Interviewer: The target is a dinitrogenase iron-molybdenum cofactor biosynthesis domain-containing protein from Planctomycetota.

Target sequence: MKIAVTSTGKTSDSQVDQRFGRAAYFIIVDTETMDFSAIENENVAAAGGAGISSAKAVIDACAEVVLTGNCGPNAERTLSVAGVKLYTGVAGTVSEAIELFRNGNLAEAGGPNVQSRFGTGN

Starting nanobody, numbered sequentially: QVQLVESGGGLVRPGGSLRLSCAASGSTSGIMIMGWYRQAPGKQRELVARINIFDTTKYADSVKGRFTISRDNAKNAVYLQMNSLKPEDTAVYYCNAARLGVPEIHYWGQGTQVTVSS

Modelled complex:
Amino acid sequence: MKIAVTSTGKTSDSQVDQRFGRAAYFIIVDTETMDFSAIENENVAAAGGAGISSAKAVIDACAEVVLTGNCGPNAERTLSVAGVKLYTGVAGTVSEAIELFRNGNLAEAGGPNVQSRFGTGN
Amino acid sequence: QVQLVESGGGLVRPGGSLRLSCAASGSTSGIMIMGWYRQAPGKQRELVARINIFDTTKYADSVKGRFTISRDNAKNAVYLQMNSLKPEDTAVYYCNAARLGVPEIHYWGQGTQVTVSS
């Protein structure tokens, strides 16, 4: 499977970028081959729509999982409709994030009460 | 600064077994692949087996079914169990570790000799 990590740089030692829509890079790792690529995010300076456009970029890269800090509701929904699993609140380096994911130490965004999280706060 | 220390090489008769060990020390955070390469006299170095942090393995066709790679995450170690050894397995075996990135960073051990002879 392919994992996308939002990153401040191009290496596994780079920090997870806390902004999904305006992340500097998307790191794409194939867990079977460990092929590692860095996609520069064209949306880092976008006036609007960065979340949806970044979600589309990750989906087009065939990622099945996203690891990131913060993700806005439009991006989260776009990823969910495409069947992409989202993990938020991720910190540290890209390699640490991937290890936390491997070890089951990250919680998927939206859990069993996804509608409760969005529907009840308004 | 990653140091790789191999052990377990030696002389063995055809059909015998050996187990290679490789331990990584130093700044091992971010190593995501470990594995074994070998180089026989007059040949290019070739991949023998590798394993990633997701336990996905890859083997050279010439060793499938005979060799098994495994890892110990707690010790940053990788092992190669070599069964049914043949004279063509004679080579220097090198441990390799990789940090992923653009570019990738590879670390190499000094190598351990495996000799399969009557």

Designer: Every structure and binding effect here is predicted from models, not measured.

Interviewer: Is the I31P variant, in CDR1, a weaker or stronger partner for the target?

Designer: Much weaker, the prediction says. Binder I31 has no steady target contact, yet with proline no reliable complex emerges. Proline may distort the loop here.

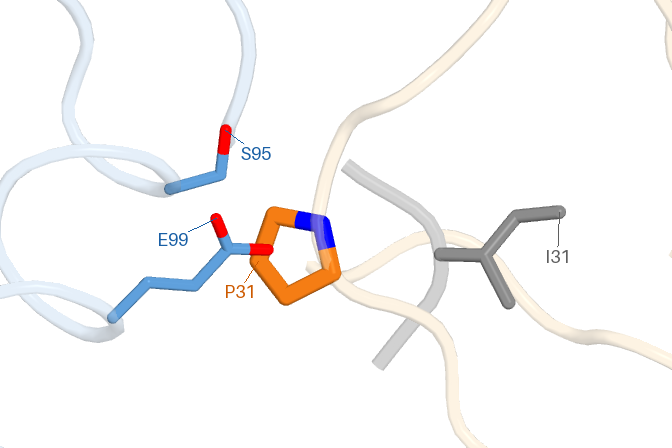
I31P laid onto the earlier pose near target S95 and E99, with the old side chain gray, the new orange and target residues blue. In every panel, a dashed line is a polar contact in that particular model; the text follows the consensus of the predictions, so the two can differ.

Interviewer: How would you describe the impact of I53T in CDR2 with L100F in CDR3?

Designer: Negative, most likely. Binder I53 hydrogen-bonds through its backbone to target R102, while L100 bonds to target S12 and rests against M34 and F36. The pair leaves placement uncertain, and neither substitution can be blamed alone.

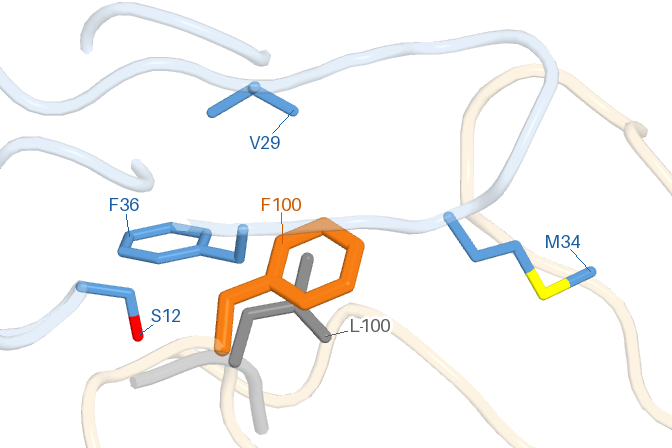
L100F beside target S12, V29, M34 and F36.

Interviewer: Can L100N be regarded as beneficial?

Designer: No, it is predicted to be inconsequential. Asparagine keeps the backbone bonds to target S12 and the F36 contact but loses M34. Binder M32 and I53 gain packing, which may compensate. The starting design remains the current lead.

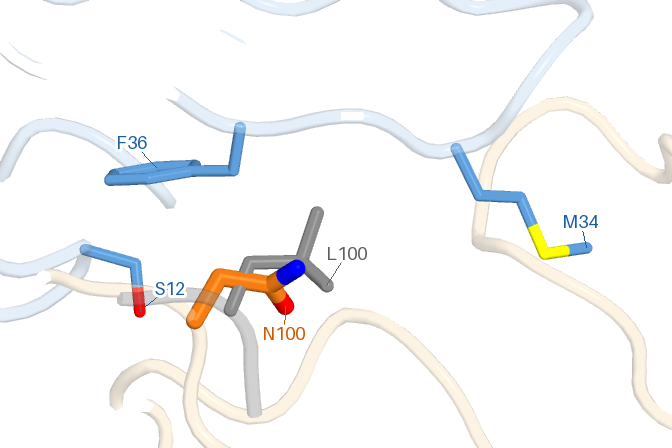
L100N beside target S12, M34 and F36.

Interviewer: Should R99E with G101L, in CDR3, be considered a gain-of-binding variant?

Designer: No, it is expected to lose binding, and its pose is unresolved. Binder R99 grazes target S12 and D13, and G101 grazes K10, T11 and F36. Glutamate might repel D13, or leucine might crowd the loop.

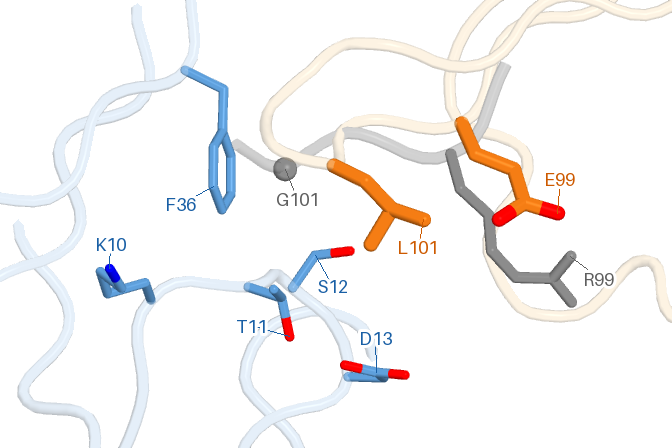
R99E and G101L near target K10, T11, S12, D13 and F36.

Interviewer: Does I53W make a weaker or stronger partner?

Designer: Weaker, by prediction. Isoleucine's backbone bond to target R102 gives way to an uncertain placement. Tryptophan may be too bulky beside the target's helix.

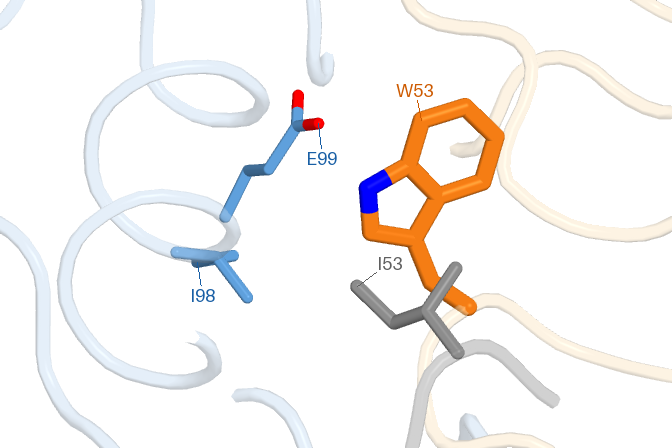
I53W beside target I98 and E99.

Interviewer: What is the impact of F54T, in CDR2?

Designer: Positive, most likely. Phenylalanine lies against target I3, T31, M34, I98, F101 and R102. Threonine touches only T31 and R102, but hydrogen-bonds to the backbone of T31 and, through its own backbone, to R102.

Binder I53 trades its R102 bond for packing on target S95 and I98, and binder M32 reaches target S12. Binder D55 loses its salt bridge to R102, and T56 its bond to target T31. I infer that the smaller, polar residue lets the loops settle better. F54T becomes the current lead.

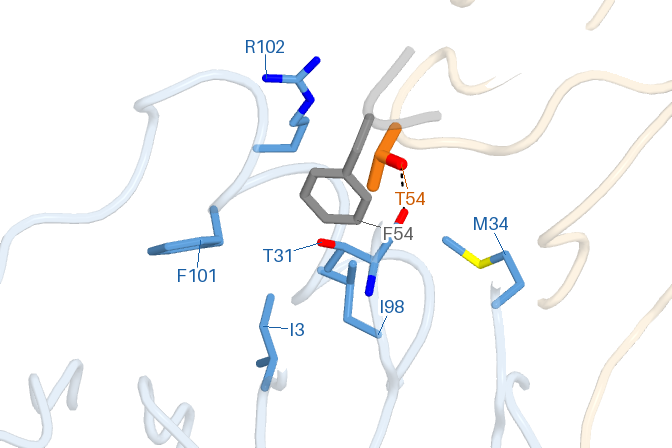
F54T among target I3, T31, M34, I98, F101 and R102.

Interviewer: Is L100V beneficial on that background?

Designer: No, it is predicted to be highly detrimental. Valine keeps target S12 and F36 but loses M34, which binder M32 picks up. Asparagine lost M34 harmlessly on the earlier background, so contacts don't explain this. Valine's branching near the backbone might strain the loop.

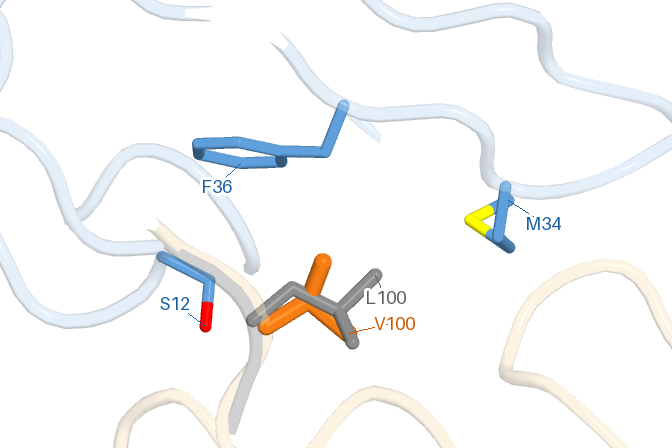
L100V beside target S12, M34 and F36.

Interviewer: Does T56N, in CDR2, gain binding?

Designer: No, predicted binding is neutral. Threonine leans on target E32, whereas asparagine only brushes T31 and E32. That contact seems to matter little, and the current lead keeps threonine.

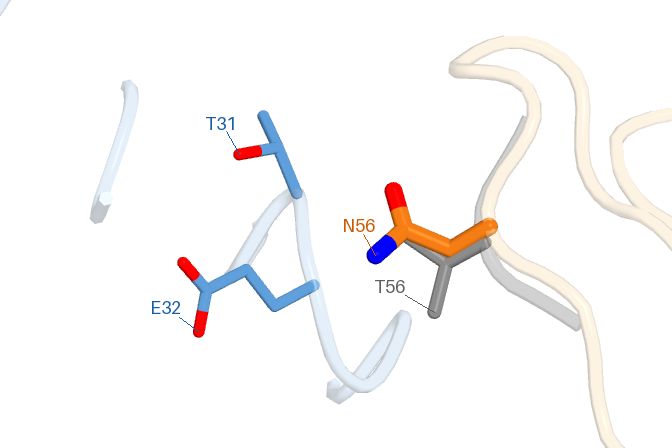
T56N beside target T31 and E32.

Interviewer: Is I31T with R50F, in CDR1 and CDR2, weaker or stronger?

Designer: Far weaker, it appears, with no dependable model of the complex. In the current lead, binder I31 just skims target S95, and R50 skims target T33. Such faint contacts don't explain the loss; either residue might support the binder's own shape.

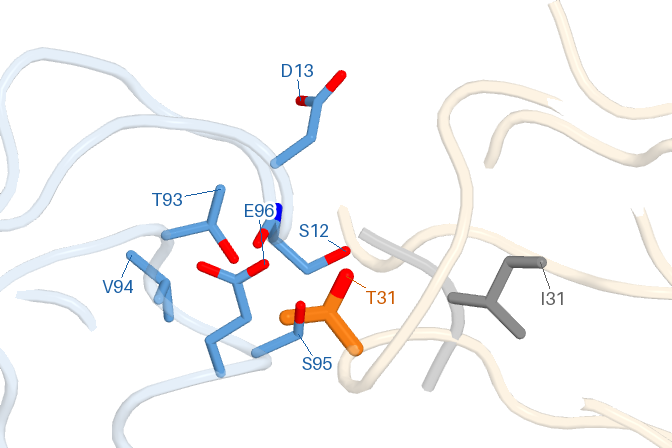
I31T laid onto the earlier pose near target S12, D13 and T93 through E96.

Interviewer: How would you describe N52R with T54L, both in CDR2?

Designer: Strongly negative, most likely, with no settled pose. Binder N52 sits against target M34, and T54 bonds to target T31 and R102. Leucine lacks threonine's hydroxyl and arginine adds bulk and charge, so either could be responsible.

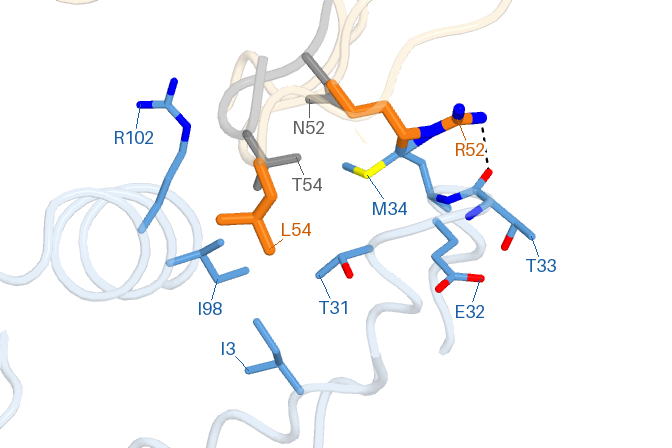
N52R and T54L near target I3, T31, E32, T33, M34, I98 and R102.

Interviewer: Can T54F with T56V be regarded as beneficial?

Designer: No, the models make it detrimental. Valine touches target E32 as threonine does. Phenylalanine recovers most of its hydrophobic contacts but forfeits threonine's hydrogen bonds. Binder I53 swaps target S95 and I98 for its old R102 bond, binder M32 leaves target S12, and framework R71 approaches the like-charged R102. This largely reverses the F54T rearrangement, pointing to position 54.

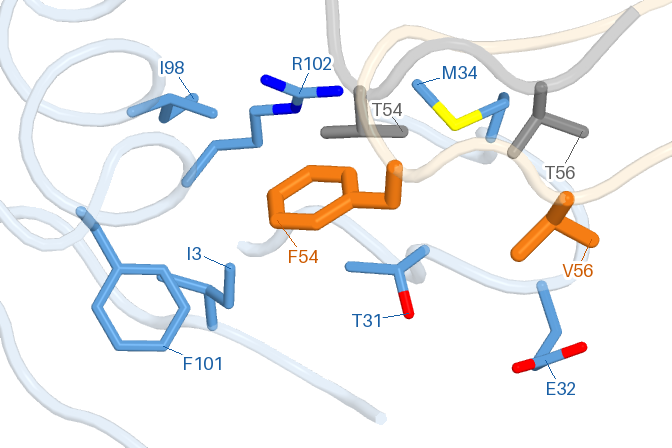
T54F and T56V near target I3, T31, E32, M34, I98, F101 and R102.

Interviewer: Should T54Q be considered a gain-of-binding variant?

Designer: No, it is predicted to lose binding heavily, and it cannot be placed reliably. Polarity alone seems insufficient: glutamine may be too long to reproduce threonine's bond to target T31.

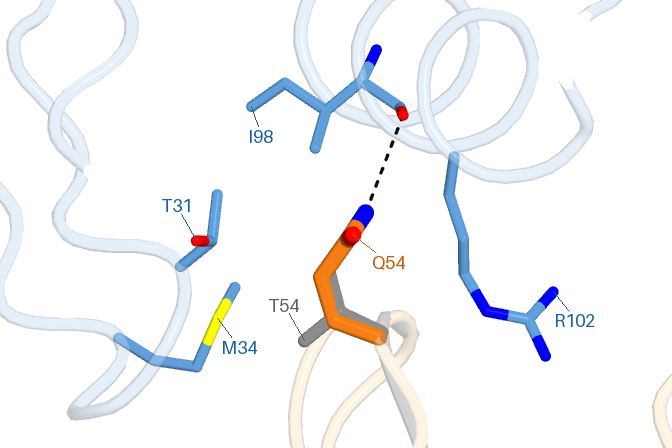
T54Q beside target T31, M34, I98 and R102.

Interviewer: Is G30L, in CDR1, weaker or stronger?

Designer: Much weaker, it appears. The glycine backbone bonds to target S12, while leucine yields no trustworthy pose. Its side chain may not fit here.

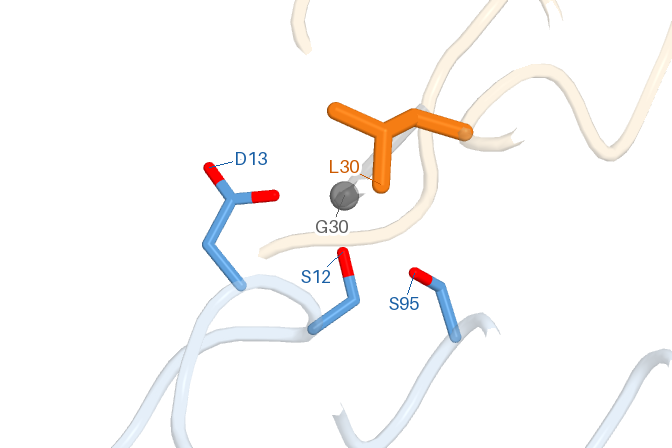
G30L near target S12, D13 and S95.

Interviewer: What is the impact of M32N, also in CDR1?

Designer: Sharply negative, most likely. Methionine nestles against target S12, F36 and S95; with asparagine, placement is uncertain. A short polar residue probably cannot fill this partly hydrophobic space.

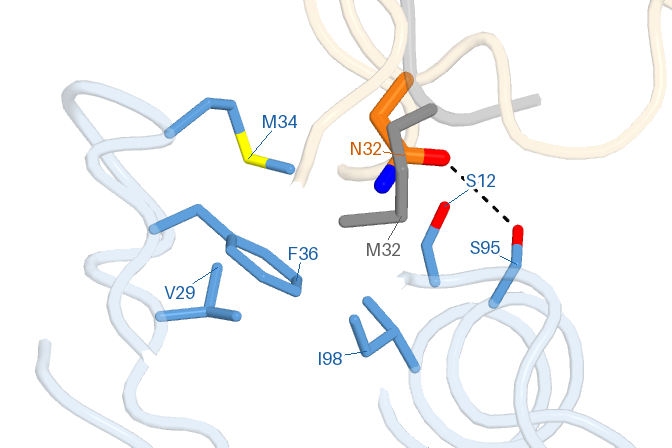
M32N among target S12, V29, M34, F36, S95 and I98.

Interviewer: Is S29N with I33T, in the same loop, beneficial?

Designer: No, it is expected to be detrimental. Binder S29 bonds through its backbone to target T93 and S95 and touches E96, while asparagine merely brushes D13 and E96. Binder I33 presses on target M34, which threonine scarcely reaches, though binder M32 gains that contact. Either loss could matter.

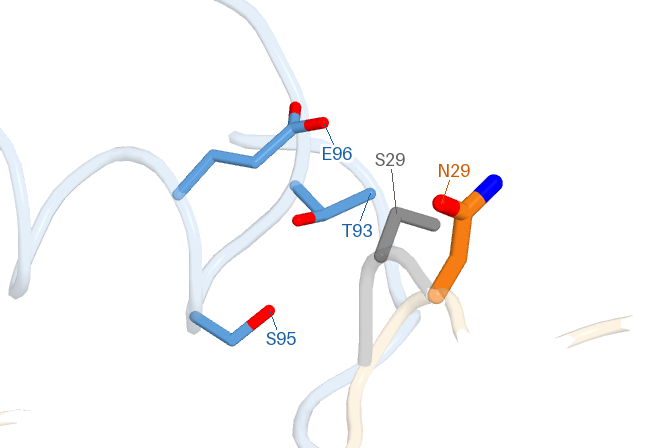
S29N near target T93, S95 and E96.

Interviewer: Does G101Y gain binding?

Designer: No, a large loss is predicted, with no convincing pose. Glycine lightly touches target K10, T11 and F36. As with leucine here, the loop may lack room or need glycine's flexibility.

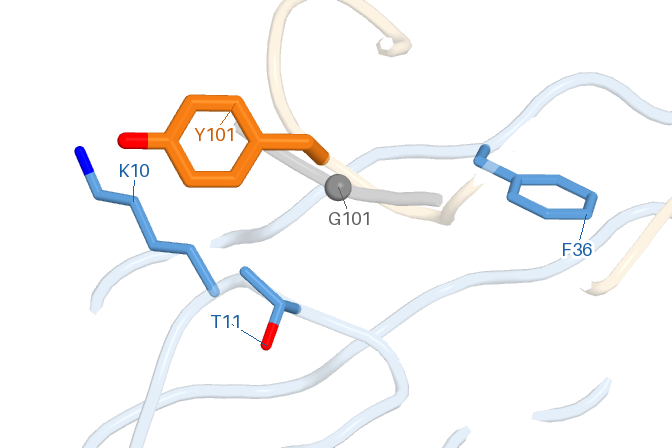
G101Y beside target K10, T11 and F36.

Interviewer: Is G30P with I31L weaker or stronger?

Designer: Stronger, the prediction says. Position 30 exchanges its backbone bond to target S12 for one to S95, and proline rests on E96. Binder L31 has no lasting contact, where isoleucine skimmed S95. Binder S29 gains hydrogen bonds to target D13 and S95 and packing on T93. Meanwhile, binder I53 leaves target I98, and R71 loses a salt bridge to target E99.

Proline may hold the loop in a favorable shape that leucine at 30 could not, but neither substitution is isolated. Both join the current lead.

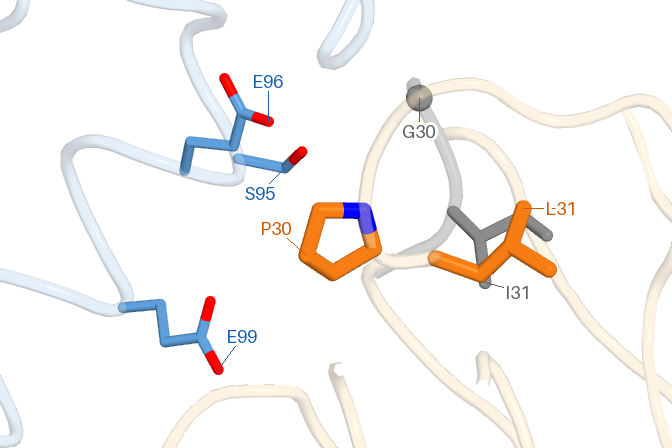
G30P and I31L, with the old binder laid onto the new pose, near target S95, E96 and E99.

Interviewer: How would you describe L100D with G101D?

Designer: Very negative, most likely, with the pose unresolved. Leucine bonds to target S12 and covers M34 and F36, which glycine also grazes. Two negative charges beside this hydrophobic patch are probably costly, and losing glycine could hurt independently.

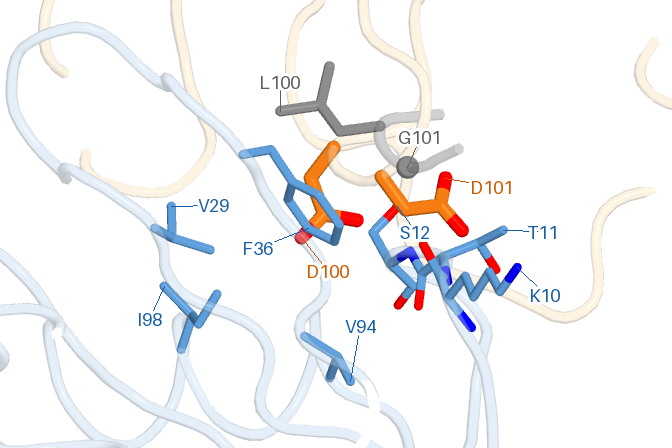
L100D and G101D laid onto the earlier pose near target K10, T11, S12, V29, F36, V94 and I98.

Interviewer: Which design is best overall?

Designer: The one carrying G30P, I31L and F54T. It is predicted to bind far better than the start, with a confidently modelled interface.

Its sequence: QVQLVESGGGLVRPGGSLRLSCAASGSTSPLMIMGWYRQAPGKQRELVARINITDTTKYADSVKGRFTISRDNAKNAVYLQMNSLKPEDTAVYYCNAARLGVPEIHYWGQGTQVTVSS

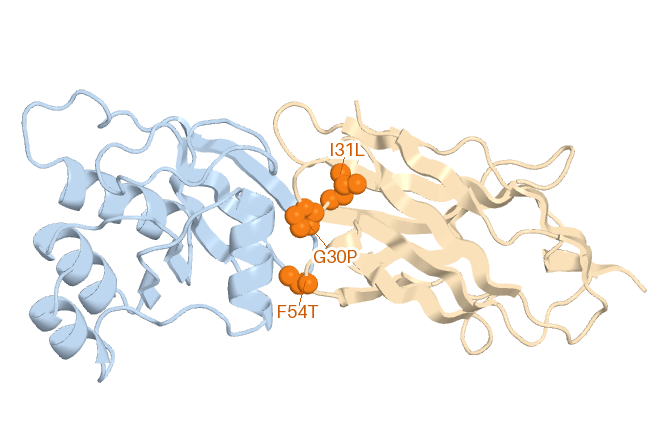
The whole final complex, target pale blue and binder pale orange, with side chains that differ from the start as orange spheres.

Interviewer: What does this target want from a binder?

Designer: The predictions favor hydrophobic cover for target M34 and F36, supplied by binder M32, I33 and L100, surrounded by hydrogen bonds. In CDR1, they favor serine at 29 and proline at 30, paired with L31, against target D13 and the S95 region. In CDR2, they favor a short hydroxyl-bearing threonine at 54, which joins N52 in bonding to the backbone of target T31, with I53 against the helix. In CDR3, the backbones of L100 and V102 bond to target S12 and K10, with glycine between them.

The models tolerate asparagine at 56 and, on the starting background, at 100. They disfavor leucine at 30, proline at 31, asparagine at 32, tryptophan at 53, phenylalanine or glutamine at 54, valine at 100, bulk at 101 and paired aspartates at 100 and 101.